# An antibody Fv against a tetratricopeptide repeat protein

A tryptophan, flanked by small hydrophobic side chains, stood out on the helical face of this target, a tetratricopeptide repeat protein from the TACK group of archaea. The binder was an antibody Fv with two chains, VH and VL. All structures and binding effects described here were computed, and none was tested by experiment.

Target sequence, possibly a single domain of the protein: MSLPEIVSLINRGEYGTAINIMEKIVKDKSKPVKERLDYCVWIAECYKKMNDLKSGGDWYLEAVKIVLSQDIDLRLKAKQALPYCEKALENYREGGDALDVMEAVKLKQRLQELSK

Starting Fv: VH: DVQLQESGPSLVKPSQTLSLTCSVTGDSITSQVWSWIRKFPGNRLEYMGYVDNKGRSYYNPSLKSRISITRDTSKNQYYLDLNSVTTEDTATYYCANNDLDYWGQGTLVTVSA VL: DIVLTQSPATLSVTPGNSVSLSCRASQSLLGVVHWYQQKSHESPRLLIKAASERMSGIPSRFSGSGSGTDFTLSINSVETEDFGMYFCQQNIFTPYTFGGGTKLEIK

The predicted pose of the binder on its target:
Amino acid sequence: MSLPEIVSLINRGEYGTAINIMEKIVKDKSKPVKERLDYCVWIAECYKKMNDLKSGGDWYLEAVKIVLSQDIDLRLKAKQALPYCEKALENYREGGDALDVMEAVKLKQRLQELSK
Amino acid sequence: DVQLQESGPSLVKPSQTLSLTCSVTGDSITSQVWSWIRKFPGNRLEYMGYVDNKGRSYYNPSLKSRISITRDTSKNQYYLDLNSVTTEDTATYYCANNDLDYWGQGTLVTVSA
Amino acid sequence: DIVLTQSPATLSVTPGNSVSLSCRASQSLLGVVHWYQQKSHESPRLLIKAASERMSGIPSRFSGSGSGTDFTLSINSVETEDFGMYFCQQNIFTPYTFGGGTKLEIK
Repeated sequence: MSLPEIVSLINRGEYGTAINIMEKIVKDKSKPVKERLDYCVWIAECYKKMNDLKSGGDWYLEAVKIVLSQDIDLRLKAKQALPYCEKALENYREGGDALDVMEAVKLKQRLQELSK
Repeated sequence: DVQLQESGPSLVKPSQTLSLTCSVTGDSITSQVWSWIRKFPGNRLEYMGYVDNKGRSYYNPSLKSRISITRDTSKNQYYLDLNSVTTEDTATYYCANNDLDYWGQGTLVTVSA
Repeated sequence: DIVLTQSPATLSVTPGNSVSLSCRASQSLLGVVHWYQQKSHESPRLLIKAASERMSGIPSRFSGSGSGTDFTLSINSVETEDFGMYFCQQNIFTPYTFGGGTKLEIK
């Protein structure tokens, strides 16, 4: 499995296969956090190409979860998590339900308070 | 083995709809994702959008609601419709697969009164 | 939208010399930038996929590198058939975007 192979799958519309490969990388805790976060973003963008903005939002929230799981200063990880939370909210407003939006707004507000 | 050919008018008047056809041979239209790209005078390329293997379409927001990309599986063709054109839409239009490794030859469309 | 800034806009070179073309992205692209060549009156041709994978049939004098926001296309010992336009492209974030291009011309 190589980066060019994942690219070709996505460009050919084989999103499910590409997402399955990338999800295994995200779940592999031996991988650098940055790599796992980057693949969360790419998975979310694949769902956007499929017009599944709810799933896209869910994967941006997975990125938030990974950032917050780090053993680092709470203010710093809250600050790191905010952009992903904002992307989750953006996705949910476009294609999620009212509950998804409400929960993402609450999370964003909490992260903003923690990042101070 | 995969070949793409654009067809349609070379001259369109302002405010009209630009309509182009891409004919695909050597592959089924349903086996890939198919794209439209245009190149403006001055060598600027713009990705316009695609139609995917399930018939879903994506459009560049810069084209807003003016663009439609559709397909006809029985003819093995896909189409570009661009509404309300202005002289700023003058460009060479290309069809291509979404991997962007198979391109048509391109067709110059001039928008002029 | 992701902006891809290519530099220089024009590169004049004597055949036999080597050149490097730059593509800088407005945000990280996960190492996923593609390079295209377009000669006069031709369609674009994919040279390099995902920053560094040379496509089948592309001469070994072409190579790509880079990650994050900075990407480079290198042409070792430029040949006369290499003159034309070169574009970088990204397809991670919608809308997909191209760089403004570098024109490679004879000195």

Numbering runs sequentially along each chain, not by an antibody convention. Binder residues are marked VH or VL, and unmarked residues belong to the target. In the starting model, VL lay across the tryptophan, Trp42, and nearby Leu3, Pro4 and Val7, while VH reached Asn11, Arg12 and Met50. Each round was compared with the parent sequence, the best design up to that point.

## Loops facing the target's first helix

Round 1 made the substitution VL G31L in CDR-L1, where the glycine only grazed Leu3. The variant was predicted to bind more weakly and had no reliable placement on the target. The glycine's slight contact did not explain this, although the loop may have needed its flexibility or small size.

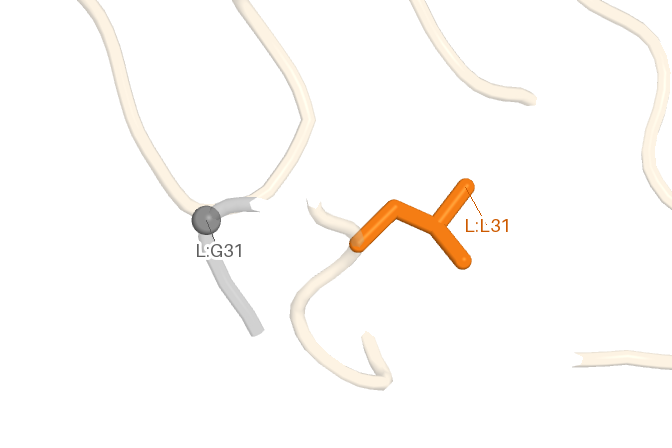
VL G31L laid onto the parent's pose, with the old side chain gray and the new one orange; target residues, blue in the close-ups, are too distant to appear here. These views use one predicted model apiece and draw its polar contacts as dashes; the discussion ignores those that don't recur across predictions.

Round 2 combined VL V32F in CDR-L1 with VL I92N in CDR-L3. The valine had rested against Leu3, Val7 and Trp42, while the isoleucine touched Trp42 and hydrogen-bonded to Lys49 through its backbone. The pair was predicted to bind far more weakly, and no dependable complex emerged. Crowding by the phenyl ring or a polar amide against Trp42 could each have been responsible.

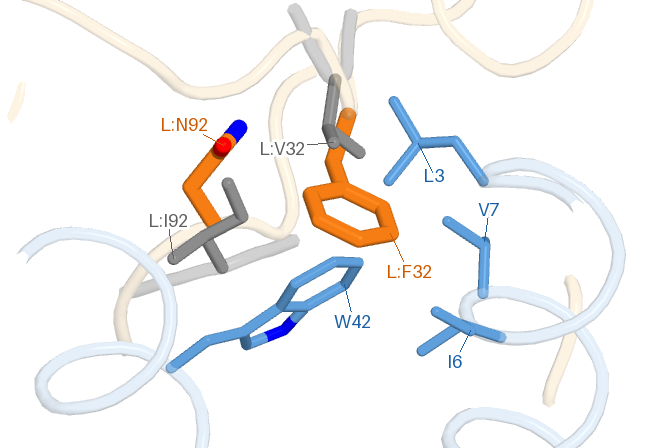
VL V32F and I92N laid onto the parent's pose, beside Leu3, Ile6, Val7 and Trp42.

In round 3, VH V33N replaced a CDR-H1 valine that lay against Arg12. This design too was expected to bind much more weakly, with its position left uncertain. Arginine has a hydrocarbon stem beneath its charged tip, and a branched valine probably suited that surface better than an amide did.

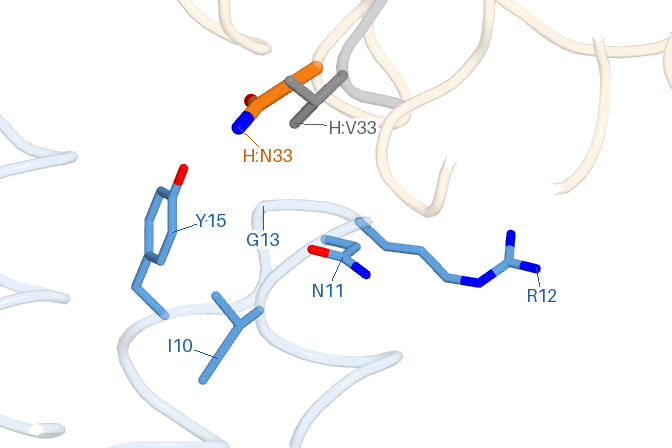
VH V33N laid onto the parent's pose, near Ile10, Asn11, Arg12, Gly13 and Tyr15.

## The VL loops around Trp42

Round 4 paired VL A51N, at a CDR-L2 position without steady target contact, with VL I92P, replacing the isoleucine against Trp42. The variant was predicted to bind more tightly and became the parent sequence. VL Asn51 stayed clear of the target, while VL Pro92 kept the Trp42 contact and the backbone bond to Lys49 and also reached Ile10. Framework residue VL Lys49 gained a hydrogen bond to Ser8, though some packing on Leu3 and Val7 disappeared. Proline offers a compact nonpolar ring and stiffens a loop, but the gain could not be assigned to either substitution alone.

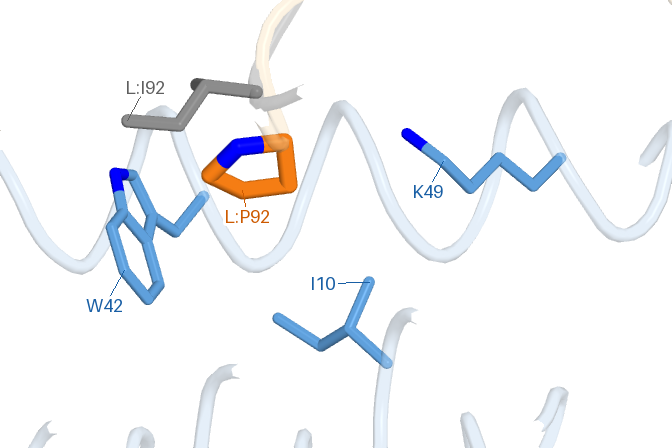
VL I92P with Ile10, Trp42 and Lys49.

Round 5 introduced VL L29G, removing a CDR-L1 side chain that had no consistent contact with the target. Tighter binding was predicted, and the glycine was carried forward. Its backbone hydrogen-bonded to Trp42, and VL Phe93 gained contacts with Ile10 and Cys46, while VL Leu30 left Asp38, Tyr39 and Trp42. Removing the bulky leucine probably let the loop settle differently, showing how a residue can matter without touching the target.

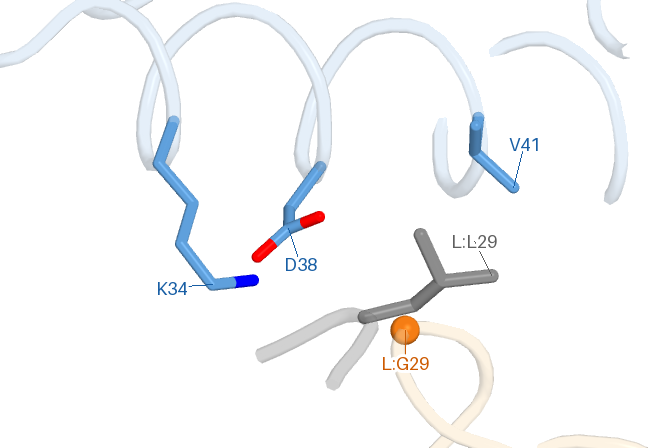
VL L29G near Lys34, Asp38 and Val41.

Round 6 tested VL G31F, at a glycine that now brushed Trp42. The model indicated weaker binding. Despite its size, the phenylalanine made only marginal contact with Trp42. The VL Gly29 backbone bond was lost, as were the contacts of VH Asp99 with Ser8. As with leucine here, added bulk seemed to disturb the loop without supplying useful packing.

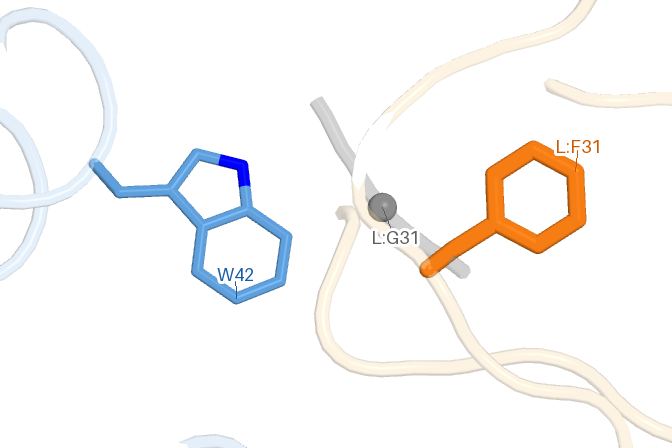
VL G31F beside Trp42.

Round 7 made VL V32L on its own, lengthening the side chain that met Leu3, Val7 and Trp42. The design was predicted to bind far more weakly and could not be placed with confidence. Leucine is just as nonpolar as valine, so the likely problem was shape: it is longer and branches farther from the backbone.

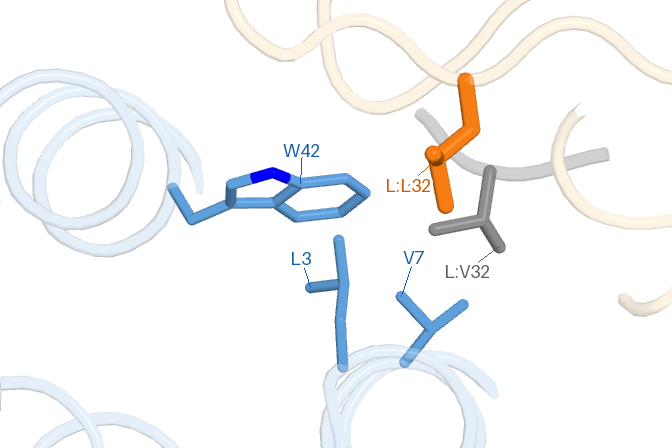
VL V32L with Leu3, Val7 and Trp42.

Round 8 tried VL V32I against the same residues. It was predicted to bind more weakly, though the loss was smaller than with leucine. The isoleucine touched Leu3 but no longer Val7 or Trp42, and VL Phe93 lost Ile10. Keeping valine's branch near the backbone apparently helped, yet even one extra carbon seemed enough to shift the fit.

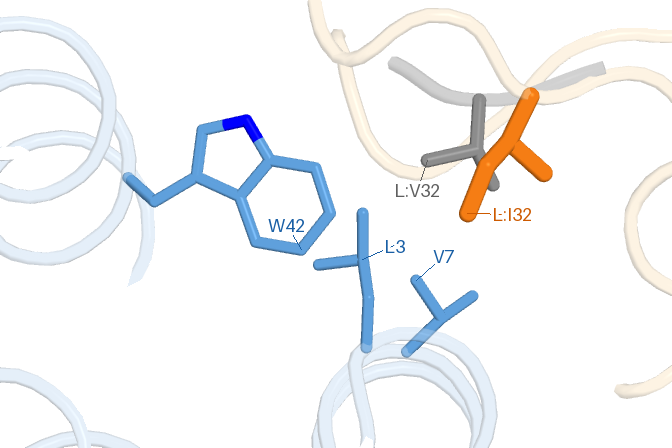
VL V32I with Leu3, Val7 and Trp42.

In round 9, VL F93Y added a hydroxyl to the CDR-L3 ring that contacted Ile10, Trp42, Glu45, Cys46 and Lys49. Much weaker binding was predicted. The tyrosine lay against Val41 instead, while VL Val32 lost Val7 and VL Pro92 lost Ile10. The recess that held the ring probably had neither room nor a hydrogen-bonding partner for the hydroxyl.

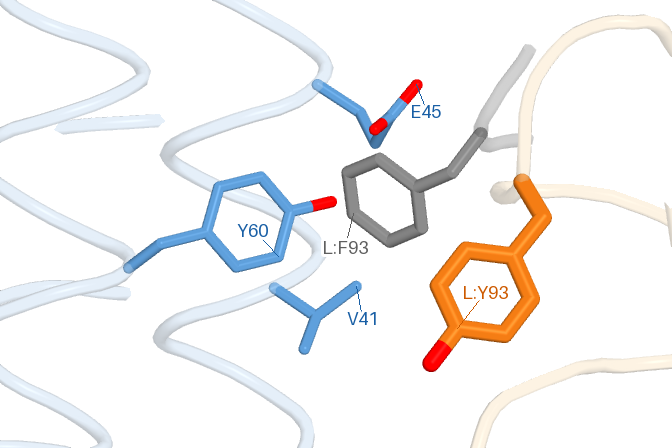
VL F93Y, with the parent laid onto the new pose, near Val41, Glu45 and Tyr60.

Round 10 made VL P92Y, where the proline sat against Val7, Ile10 and Trp42. This variant was also expected to bind far more weakly, and its docking was unresolved. A large aromatic side chain was probably too much for the space among those residues.

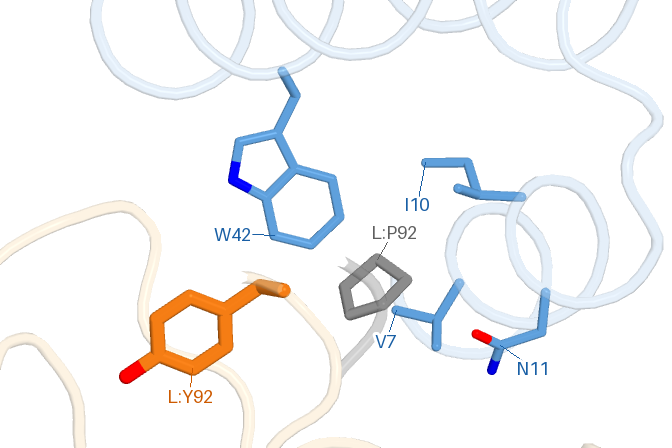
VL P92Y laid onto the parent's pose, among Val7, Ile10, Asn11 and Trp42.

## The polar patch around Asn11 and Arg12

Round 11 combined VH V33T, at the valine against Arg12, with VL G31E, at the glycine skimming Trp42. Together they were predicted to bind more weakly. The threonine kept the Arg12 contact and formed hydrogen bonds with the backbones of Arg12 and Gly13. The glutamate found no steady partner, and VL Phe93 lost Ile10 and Trp42. New polar bonds evidently did not make up for losses elsewhere. The earlier results at VL position 31 made the glutamate a suspect, but neither change was tested alone.

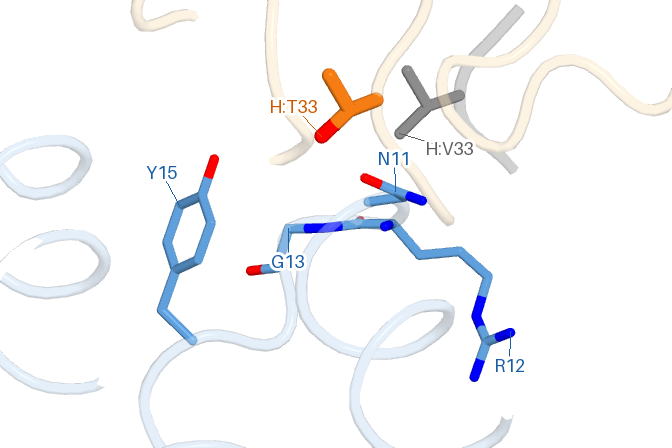
VH V33T with Asn11, Arg12, Gly13 and Tyr15.

Round 12 introduced VH Y50R in CDR-H2, where the tyrosine made only glancing contact with Tyr15. The computed outcome was weaker binding. The arginine hardly reached Asn11, and the hydrogen bonds from VH Asp99 to Asn11 and from VL Lys49 to Ser8 disappeared. A flexible positive side chain may have unsettled this polar network.

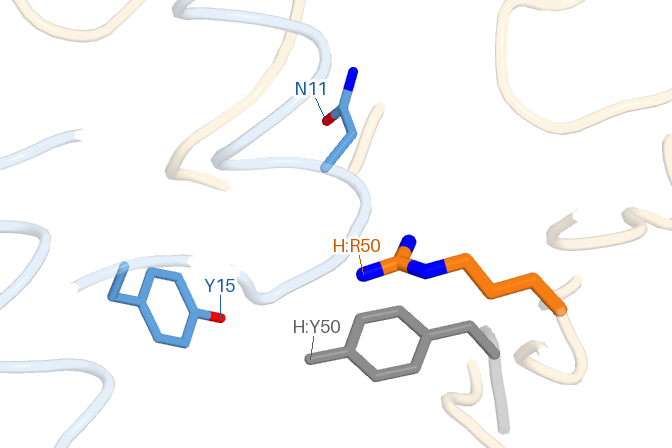
VH Y50R near Asn11 and Tyr15.

Round 13 joined VH D99K in CDR-H3 with VL A50H in CDR-L2. The aspartate had hydrogen-bonded to Ser8 and Asn11 and formed a salt bridge with Arg12, and the alanine had touched Leu3 and Pro4. The design was predicted to bind far more weakly, with no trustworthy pose. Reversing the charge beside Arg12 was a plausible cause, but so was forcing a histidine into the alanine's space.

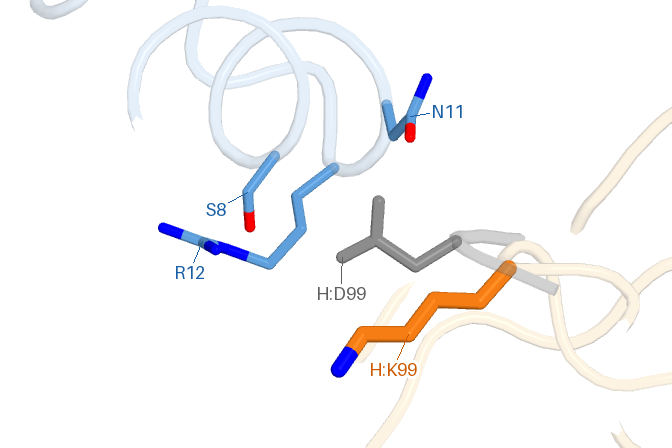
VH D99K with Ser8, Asn11 and Arg12.

## The hydrophobic patch and its rim

Round 14 returned to the valine touching Leu3, Val7 and Trp42 with VL V32M. Predicted binding fell sharply, and the model settled on no convincing arrangement. Methionine's flexibility did not appear to offset its length, consistent with a space suited to a short, branched side chain.

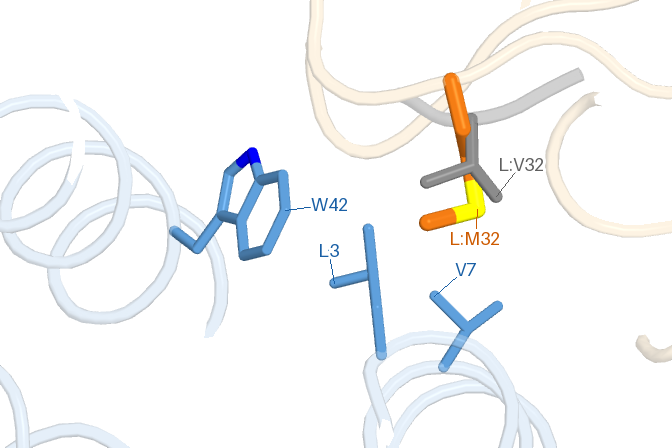
VL V32M with Leu3, Val7 and Trp42.

Round 15 restored the original isoleucine with VL P92I, replacing the proline against Val7, Ile10 and Trp42. The variant was predicted to bind about as tightly as the parent sequence, which was retained. The isoleucine touched Trp42 and Glu45 and made a backbone bond to Lys49. VL Asn91 gained a bond to Asn11, while VL Phe93 lost Ile10 and Trp42. Either nonpolar residue thus served in this background, which cautioned against crediting proline alone for round 4.

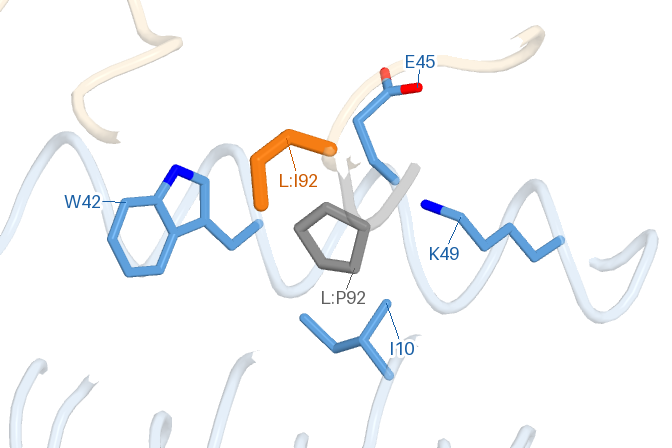
VL P92I, with the parent laid onto the new pose, beside Ile10, Trp42, Glu45 and Lys49.

Round 16 replaced the same proline, in its nonpolar niche, with VL P92S. This design was expected to bind much more weakly and lacked a well-defined position. Small size was therefore not sufficient. Serine probably offered too little hydrophobic surface to cover Trp42 as proline and isoleucine had.

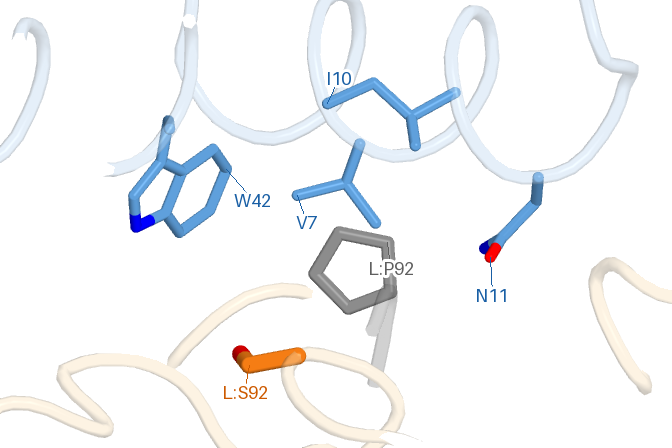
VL P92S laid onto the parent's pose, among Val7, Ile10, Asn11 and Trp42.

Round 17 made VL F93L, exchanging the ring that contacted Ile10, Trp42, Glu45, Cys46 and Lys49 for a smaller aliphatic group. The variant was predicted to bind more tightly and became the parent sequence. The leucine nestled against Val41, Trp42 and Glu45. VL Thr94 gained backbone and side-chain hydrogen bonds to Glu45, and VL Asn91 bonded to Asn11. Less bulk probably allowed CDR-L3 to seat these polar groups better. The VL Gly29 bond to Trp42 vanished, so it was apparently dispensable.

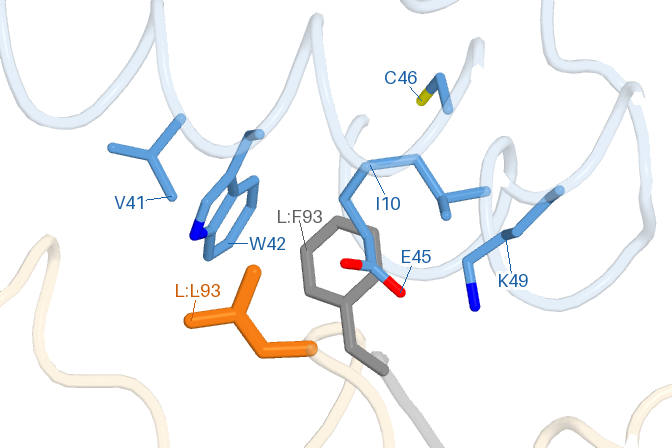
VL F93L with Ile10, Val41, Trp42, Glu45, Cys46 and Lys49.

Round 18 paired VH Q32N, at a CDR-H1 residue just reaching Arg12, with VL G29S, at the glycine bordering Lys34 and Asp38. Predicted binding was essentially unchanged, and neither substitution was kept. The asparagine brushed Asn11 and Arg12, the serine stayed at the margin, and VH Asp99 lost its bond to Asn11. These rim positions seemed tolerant of conservative changes, although opposing effects could have cancelled.

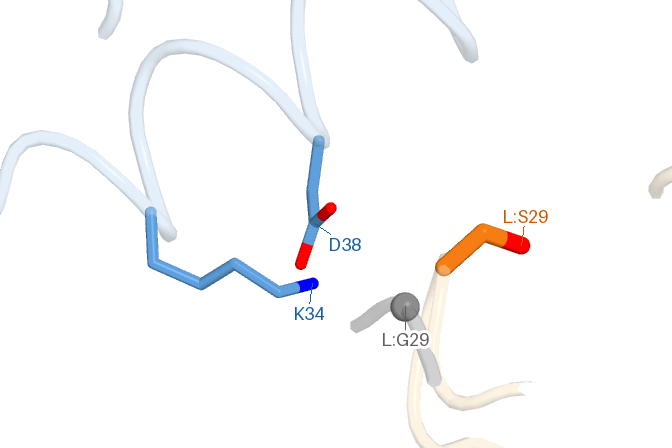
VL G29S near Lys34 and Asp38.

## What the target wants from a binder

The best design came from round 17 and carried VL L29G, A51N, I92P and F93L, with VH unchanged. It had a confidently modeled interface and was predicted to bind far more tightly than the starting Fv.

Final Fv: VH: DVQLQESGPSLVKPSQTLSLTCSVTGDSITSQVWSWIRKFPGNRLEYMGYVDNKGRSYYNPSLKSRISITRDTSKNQYYLDLNSVTTEDTATYYCANNDLDYWGQGTLVTVSA VL: DIVLTQSPATLSVTPGNSVSLSCRASQSGLGVVHWYQQKSHESPRLLIKANSERMSGIPSRFSGSGSGTDFTLSINSVETEDFGMYFCQQNPLTPYTFGGGTKLEIK

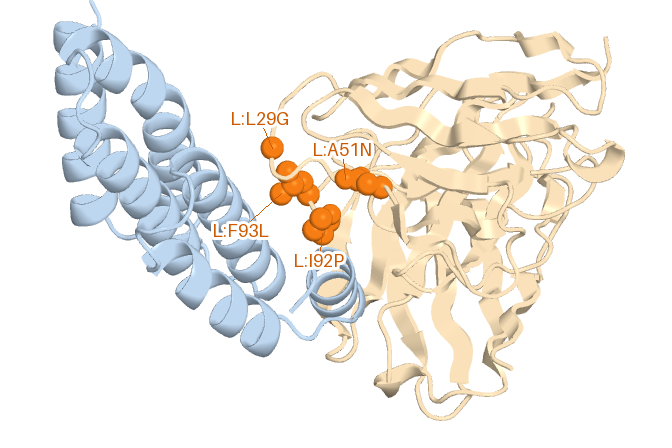
The final complex, with the target pale blue, the binder pale orange and the side chains that differ from the start shown as orange spheres.

The predictions favored compact nonpolar side chains around Trp42: valine at VL 32, proline or isoleucine at VL 92, and leucine at VL 93. Together these covered Leu3, Ile10, Val41 and the tryptophan itself. In CDR-L1, glycine was preferred at VL 31, and a small residue was favored over leucine at VL 29.

Around this core, the favored design supplied hydrogen-bonding partners: VH Asp99 and VL Lys49 for Ser8; VH Asp99, VL Asn91 and VL Tyr96 for Asn11; and VL Thr94 for Glu45. Most were never varied individually, so their support came mainly from the modeled contacts. Valine at VH 33 provided a nonpolar surface against Asn11 and Arg12.

The predictions argued against anything longer than valine at VL 32, bulk at VL 31, serine or tyrosine at VL 92, tyrosine at VL 93, and asparagine at VH 33. New positive charge near Asn11 and Arg12 also looked unfavorable, though that evidence was less direct. Overall, the models favored a close fit around Trp42 over added hydrophobic bulk.